Minibinder mutants against a Myxococcota DUF1329 domain-containing protein

Target, a DUF1329 domain-containing protein from Myxococcota: MEKSVHASPANAAHPFAGVRFEDVIHMPKGELDRVMEVGATPARDALAGWEFKGYNPPVFARVLGFQKFIKGFFVDGGGKLAGYNLFVERPRGGPKAPWVPKKGGGAETRHGFYDVETPRGRYADYPNAVLLNYGSGRNAALNPEARIRDFLVQVDPANPDLYLGKAFLDLGVGRVFSNFFVLERLHPAPTR

Starting binder: MKTEEEKSEELYELLVKLVRADRNGEDTEEYEDALRDFFKDLKESGEDPEELLFDGLSMAAAELDEFSDDDEFFMLYLLILDFVKN

Folding the sequences together gives this model.
Amino acid sequence: MEKSVHASPANAAHPFAGVRFEDVIHMPKGELDRVMEVGATPARDALAGWEFKGYNPPVFARVLGFQKFIKGFFVDGGGKLAGYNLFVERPRGGPKAPWVPKKGGGAETRHGFYDVETPRGRYADYPNAVLLNYGSGRNAALNPEARIRDFLVQVDPANPDLYLGKAFLDLGVGRVFSNFFVLERLHPAPTR
Amino acid sequence: MKTEEEKSEELYELLVKLVRADRNGEDTEEYEDALRDFFKDLKESGEDPEELLFDGLSMAAAELDEFSDDDEFFMLYLLILDFVKN
Repeated sequence: MEKSVHASPANAAHPFAGVRFEDVIHMPKGELDRVMEVGATPARDALAGWEFKGYNPPVFARVLGFQKFIKGFFVDGGGKLAGYNLFVERPRGGPKAPWVPKKGGGAETRHGFYDVETPRGRYADYPNAVLLNYGSGRNAALNPEARIRDFLVQVDPANPDLYLGKAFLDLGVGRVFSNFFVLERLHPAPTR
Repeated sequence: MKTEEEKSEELYELLVKLVRADRNGEDTEEYEDALRDFFKDLKESGEDPEELLFDGLSMAAAELDEFSDDDEFFMLYLLILDFVKN
């Protein structure tokens, strides 16, 4: 690592310190890529047992009905960190309106399950991230969600409530970038 | 009855209005609803939407540098096509 004679990098504020949910959802793609590159690794304990409000910034996600969602994280019986998604009622009032889970958000409504993994191999683009792997066997074999791969980073190292995701579809012979999404802590995951 | 070209232009105009309103922090609900109605009408018409959607999206992408990346354009096209066909 190269050391600066005039200033140590350790004395500089993190580029995204103090950044809020409202800031991230309006960031241009170049800044979102920068967040992915310098964001902190999400802590297992900060994710496990919690649900997070999710937001897909492109306005087309609102037209097509998937702009808002909820992600939840849990530790399974084998000690693995895993998670799921919940559908959210079509929002009025955009990101300032509540996230209302469809059908009450009970466990039977969970979908799009994933394992939380260390990025590696063809998904080593962001070694600082965790990988949300929907193809690890928790979804039914024919569920198209099994192709989803998300990188997830913590935006500000001092803020364990706010995360940025970068989603891809794995096509086997390649992959296609899908979209960015933003997570913010919502509430403890319901036990029932 | 609108031609395929007229429908492509309508799609283009709605997409541009939607994106510009969103950028400006303006209410987008009118354009969202108009786009949903456009896609519903296209689905119900039974016509093949592939060229119409591609052309309309291409015009919007040329004006709205936001979708100039080929992967993003292709992903949006496939999502809309799936929404209209299914």

Nothing here was measured, and all structures and binding effects were computed predictions.

Predicted binding of the target improved after the binder mutations p.Leu15Met, p.Leu57Ile and p.Phe83Tyr. In helix 1, Met15 lay against target Phe60 as leucine had, and in helix 4, Tyr83 kept the contact with target Leu64 while adding a hydroxyl to the ring. Position 57, in helix 3, had no stable target contact in either form. These unchanged contacts did not explain the gain or single out one mutation. All three were carried forward, and this mutant became the reference, the best design so far against which later mutants were made and compared.

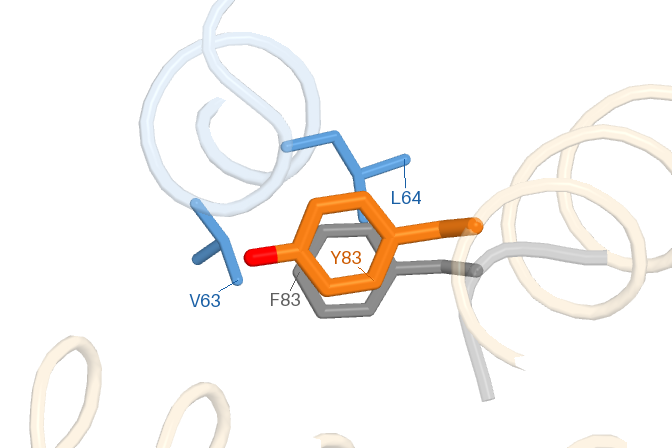
Binder p.Phe83Tyr beside target Val63 and Leu64, with the old side chain in gray, the new one in orange and target residues in blue. In every panel, a dashed line is a polar contact in that particular model; the text goes by what most predictions agree on, which may be fewer bonds.

The p.Met15Leu, p.Tyr83Phe and p.Val84Phe mutations severely compromised predicted affinity. The restored Leu15 still met target Phe60, but Phe83 no longer held target Leu64, and the bulkier Phe84 found no partner, like the valine before it. Binder Phe39 settled against target Val63 and Leu64, while binder Asp71 lost target Val176. The extra ring may have disturbed the seating of helix 4, although its effect could not be separated from the two reversions. The reference was kept.

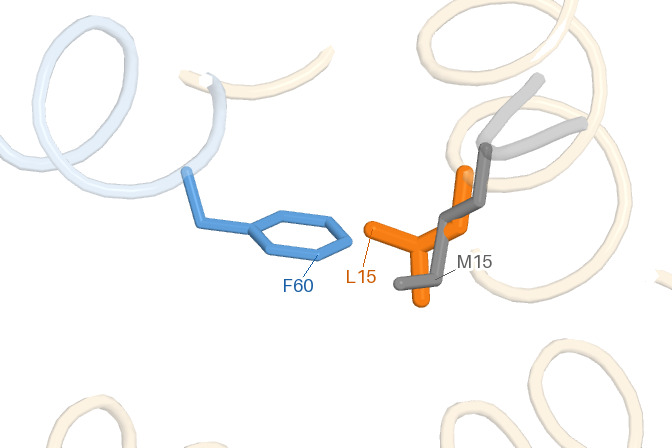
Binder p.Met15Leu next to target Phe60.

The verdict on p.Met75Glu was reduced binding in the prediction. Met75, in binder helix 4, had reached across Leu169, Val176 and Ser178 on the target's strands. Glutamate kept only Ser178, to which it added a hydrogen bond, and neighbouring binder Phe74 also lost target Val176. The new bond apparently did not pay for replacing greasy packing with a charged group, and Met75 stayed.

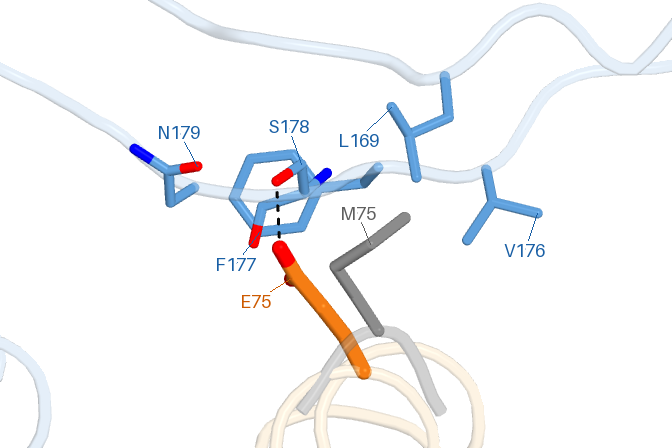
Binder p.Met75Glu among target Leu169, Val176, Phe177, Ser178 and Asn179.

Modelled binding deteriorated sharply after p.Leu35Glu. Leu35, in binder helix 2, had rested on target Val63. With glutamate there, the binder could not be placed reliably on the target. A carboxylate gives up favourable contacts with water when it is pressed against a valine, which probably accounted for the loss. The mutation was dropped.

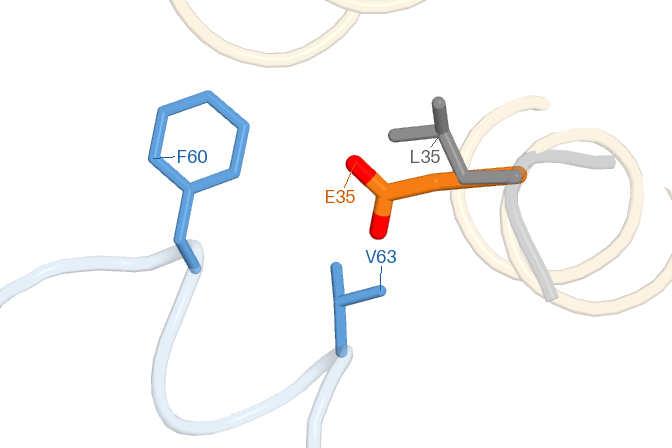
Binder p.Leu35Glu, overlaid on the reference pose, near target Phe60 and Val63.

Together, p.Asp71Ser, p.Glu72Asp and p.Met75Asp greatly weakened the expected affinity. All three shortened side chains in binder helix 4. Asp71 had packed against target Val176 and Phe177 and hydrogen-bonded to the backbone of Phe177, and serine kept none of this. Position 72 went from packing on target Phe177 to grazing target Lys29, while Asp75 only brushed target Val176 and Phe177. Helix 4 seemed to have lost most of its hold on the strands, and the set was discarded.

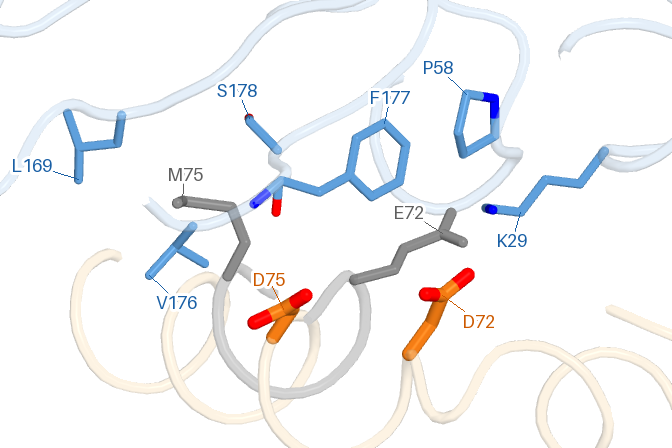
Binder p.Met75Asp and p.Glu72Asp with target residues including Lys29, Leu169, Val176, Phe177 and Ser178.

For p.Met15Val, p.Leu35Ile and p.Arg36Leu, the computed verdict was reduced binding. Val15 still reached target Phe60, but Ile35 made only glancing contact with target Phe60 and Val63. Arg36, in binder helix 2, had hydrogen-bonded to the backbone of target Arg62 and Val63. Leucine preserved its packing on Val63 and removed a positive charge near target Arg90, but could not form those bonds. Their loss and the looser fit at position 35 were both plausible causes, and none of the mutations was retained.

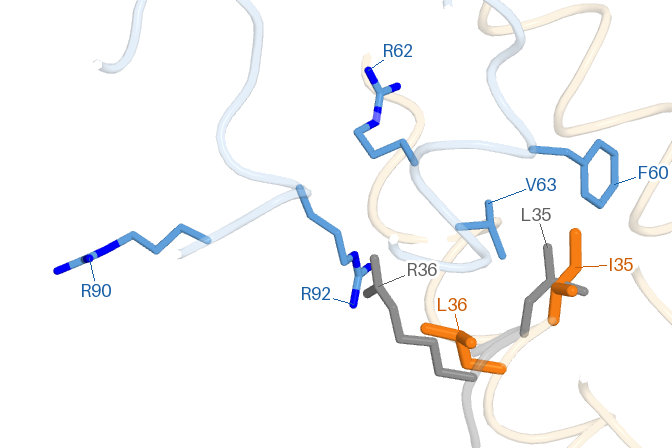
Binder p.Arg36Leu and p.Leu35Ile near target Phe60, Arg62, Val63, Arg90 and Arg92.

Predicted binding fell steeply after p.Leu18Lys. Leu18, in binder helix 1, had covered target Val59 and Phe60, and the lysine mutant gave no dependable binding pose. Despite its long aliphatic stem, lysine ends in a charge, which was probably a poor match for this hydrophobic patch. Leu18 was kept.

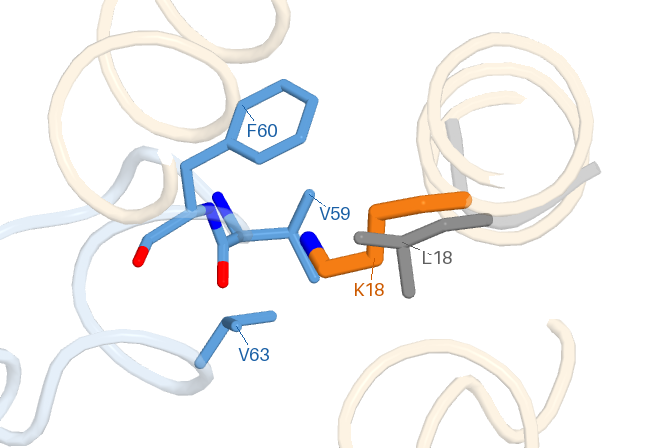
Binder p.Leu18Lys, superimposed on the reference pose, beside target Val59, Phe60 and Val63.

The p.Met15Ile, p.Leu18Ile and p.Leu79Met mutations compromised modelled affinity. Ile15 still lay on target Phe60, and Ile18 on target Val59 and Phe60. In helix 4, Met79 packed against target Phe66, whereas the leucine had only skimmed target Leu64. The contacts offered no clear reason for the decline. Isoleucine branches close to the backbone and suits a helix less well than leucine or methionine, which may have mattered. The reference stood.

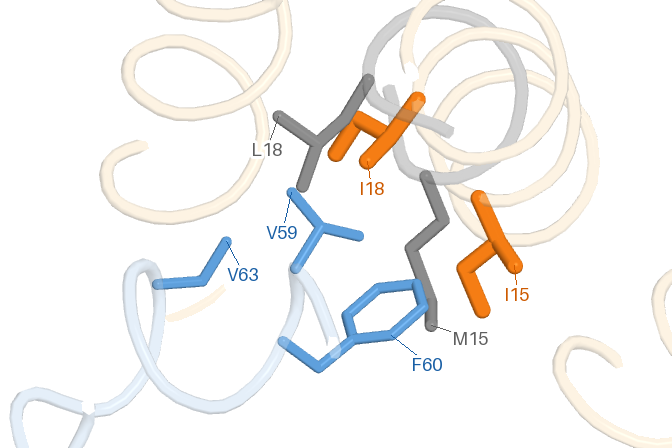
Binder p.Leu18Ile and p.Met15Ile facing target Val59, Phe60 and Val63.

The verdict on p.Met75Asp alone was greatly reduced predicted binding. Aspartate sat against target Val176 and Phe177, giving up methionine's contacts with target Leu169 and Ser178. Binder Asp71 also lost its packing on target Val176, and binder Glu72 its packing on target Phe177. Both acids had now fared worse than methionine, the shorter one more so, suggesting that this site favoured reach and nonpolar surface. The mutation was not adopted.

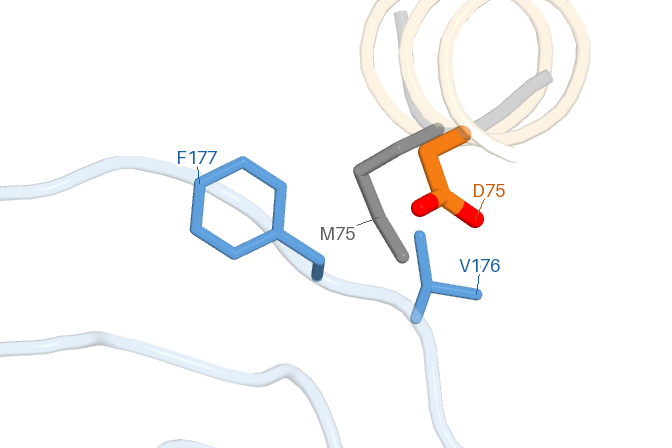
Binder p.Met75Asp at target Val176 and Phe177, with the reference binder laid onto the mutant's pose.

Computed binding deteriorated markedly after p.Leu76Gly. Leu76 had been helix 4's contact with target Phe60, and without it the position of the binder became uncertain. Glycine removed the whole side chain and also tends to destabilise helices, so lost packing, a looser helix or both could have been responsible. Leu76 remained.

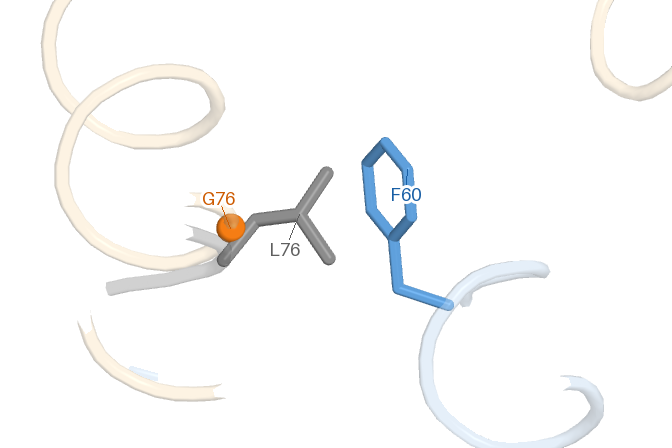
Binder p.Leu76Gly beside target Phe60.

Combining p.Glu29Pro, p.Glu32Leu and p.Phe39Met in binder helix 2 cut predicted affinity drastically. Glu29 had formed a salt bridge with target Arg92. Glu32 had formed one with target Arg62 while packing on Arg62 and Val63, and Phe39 had lightly touched target Val63 and Leu64. No credible complex emerged for the mutant. Removing the acidic partners of the arginines was a likely cause, though proline could also have distorted the helix. The set was rejected.

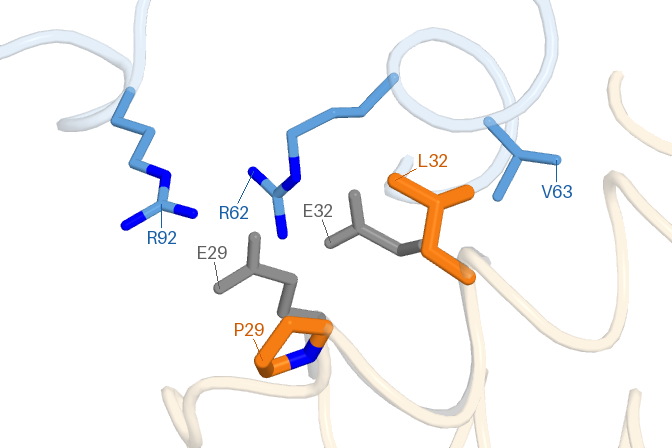
Binder p.Glu32Leu and p.Glu29Pro, overlaid on the reference pose, near target Arg62, Val63 and Arg92.

The modelled verdict on p.Met15Leu, p.Asp71Ser and p.Tyr83Phe was reduced binding. Leu15 and Phe83 maintained the contacts with target Phe60 and Leu64, respectively. Ser71 only grazed target Val176 and Phe177 and lacked aspartate's hydrogen bond to the Phe177 backbone, and binder Phe74 lost target Val176. A weaker hold on this strand was the most visible change, but the two reversions may have contributed. The reference was unchanged.

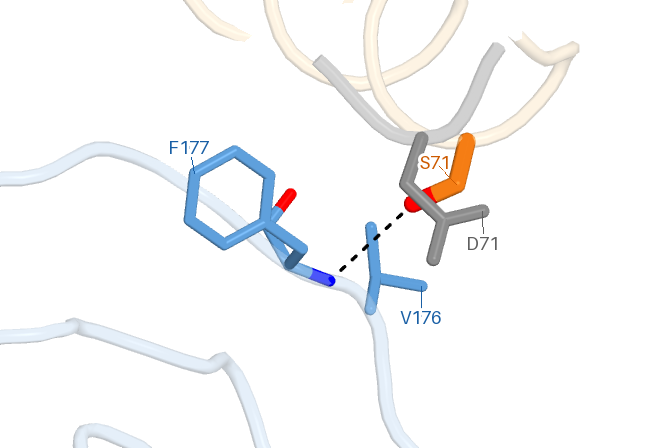
Binder p.Asp71Ser next to target Val176 and Phe177.

Expected binding deteriorated greatly after p.Glu13Asn, p.Met75Glu and p.Leu81Arg. Glu75 again touched only target Ser178, this time without a hydrogen bond, and binder Phe74 again lost target Val176. Position 13 in helix 1 and position 81 in helix 4 had no lasting target contact before or after. The drop exceeded that for p.Met75Glu alone, so one or both of the other mutations probably did indirect harm, perhaps through the binder's own fold. None was carried forward.

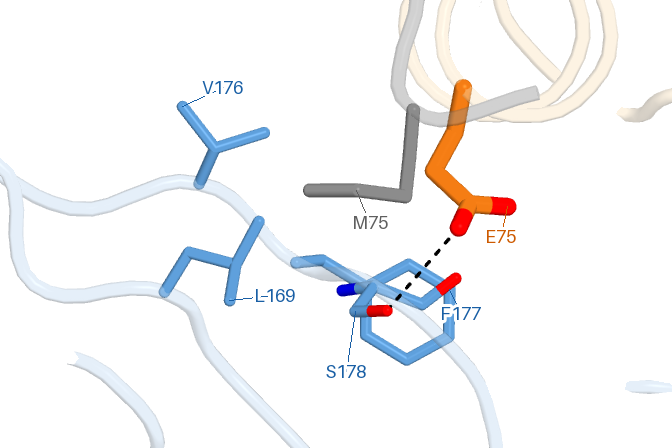
Binder p.Met75Glu with target Leu169, Val176, Phe177 and Ser178.

The p.Leu18Glu, p.Val19Ile and p.Thr28Gln mutations severely compromised computed affinity. Binder Leu18 had packed on target Val59 and Phe60, Val19 on target Phe60, and Thr28 in helix 2 had hydrogen-bonded to target Arg62. The mutant's placement was too uncertain for new contacts to be read. Given the earlier lysine result, a charge at position 18 was the leading suspect, though it was not tested alone here. The reference was retained.

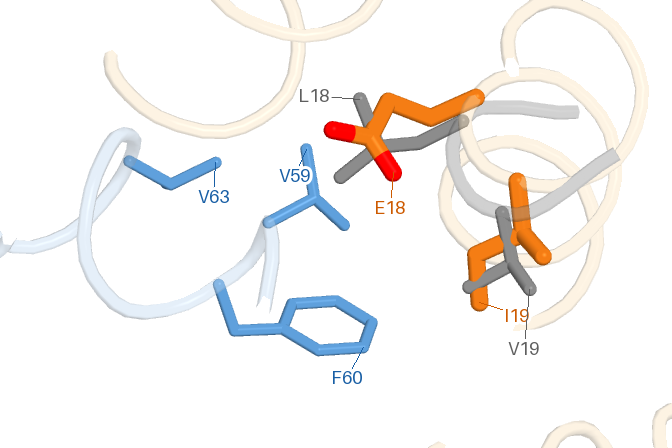
Binder p.Leu18Glu and p.Val19Ile, superimposed on the reference pose, near target Val59, Phe60 and Val63.

The verdict on p.Phe67Ile was improved binding in the prediction. Phe67, in the binder loop before helix 4, had touched target Phe60 in the starting design but made no consistent contact in the reference. Isoleucine packed against Phe60, perhaps because a compact aliphatic side chain fitted beside that ring more easily. The gain came despite the loss of the salt bridge between binder Glu29 and target Arg92. This mutant became the reference.

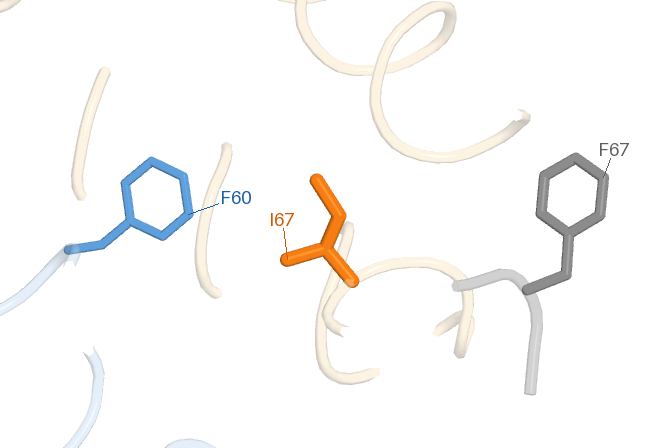
Binder p.Phe67Ile beside target Phe60, with the previous binder laid onto the mutant's pose.

Modelled binding improved after p.Leu79Asn. In the updated reference, Leu79 in helix 4 lay against Phe66 in a target loop, and asparagine did the same. The contacts therefore did not account for the gain. An amide might suit a partly exposed position better than leucine, but no new hydrogen bond to the target appeared. The mutation was carried into the reference.

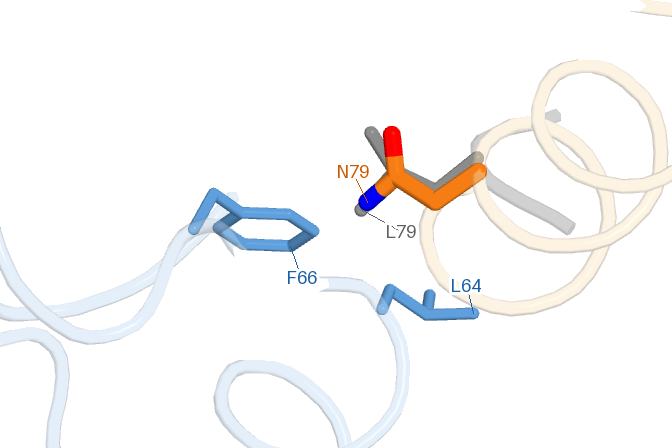
Binder p.Leu79Asn near target Leu64 and Phe66.

The p.Glu66Ala mutation compromised predicted affinity. Glu66, in the binder loop next to Ile67, had only just reached target Lys29, and alanine made no stable contact. Even a loosely placed carboxylate can attract a nearby lysine, so losing that attraction may have been the cost. Glu66 was kept.

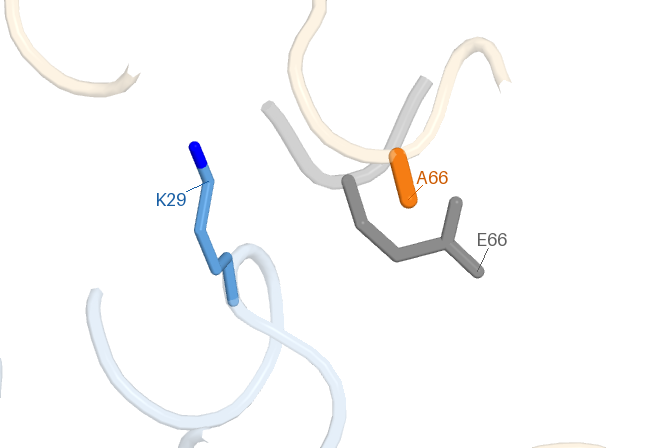
Binder p.Glu66Ala near target Lys29.

The best design overall carried p.Leu15Met, p.Leu57Ile, p.Phe67Ile, p.Leu79Asn and p.Phe83Tyr. It was predicted to bind far better than the starting binder, with a confidently modelled interface in which binder Glu29 again paired with target Arg92, as did binder Asp33.

Final binder: MKTEEEKSEELYELMVKLVRADRNGEDTEEYEDALRDFFKDLKESGEDPEELLFDGISMAAAELDEISDDDEFFMLYLNILDYVKN

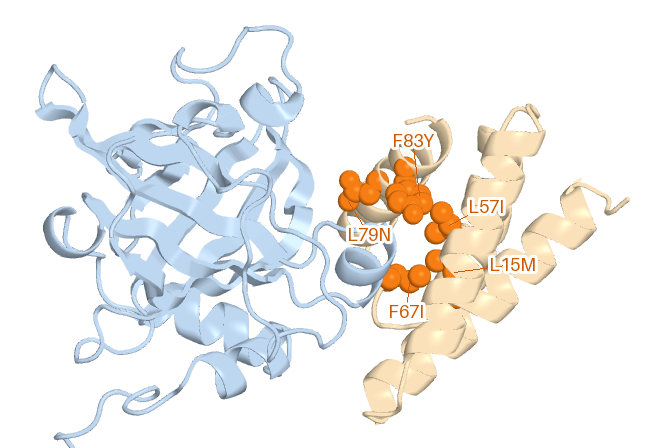
The whole final complex, with the target in pale blue, the binder in pale orange and side chains that differ from the start as orange spheres.

The predictions favoured a binder that covered the target's helical patch of Val59, Phe60, Val63 and Leu64 with nonpolar side chains. Binder Met15, Leu18, Val19, Ile67 and Leu76 gathered around target Phe60, Leu35 lay on target Val63, and Phe39, Ile80 and Tyr83 met target Leu64. Met15 and Tyr83 were supported only in combination. On the target's strands, the predictions favoured long, uncharged methionine at binder position 75, alongside Asp71 with its hydrogen bond to the target Phe177 backbone. Beside target Phe66, asparagine was preferred to leucine at binder position 79.

Around these patches, the favoured design placed acids opposite the target's basic residues: binder Glu32 at Arg62, Glu29 and Asp33 at Arg92, and Glu72 and Glu66 near Lys29. It also kept the hydrogen bonds from binder Thr28 to target Arg62 and from binder Arg36 to the target backbone, though of these polar residues only Glu66 was tested alone. The clearest things to avoid, according to the predictions, were a charge at binder position 18, an acid at 35 or 75, glycine at 76, and removal of the acid at 66.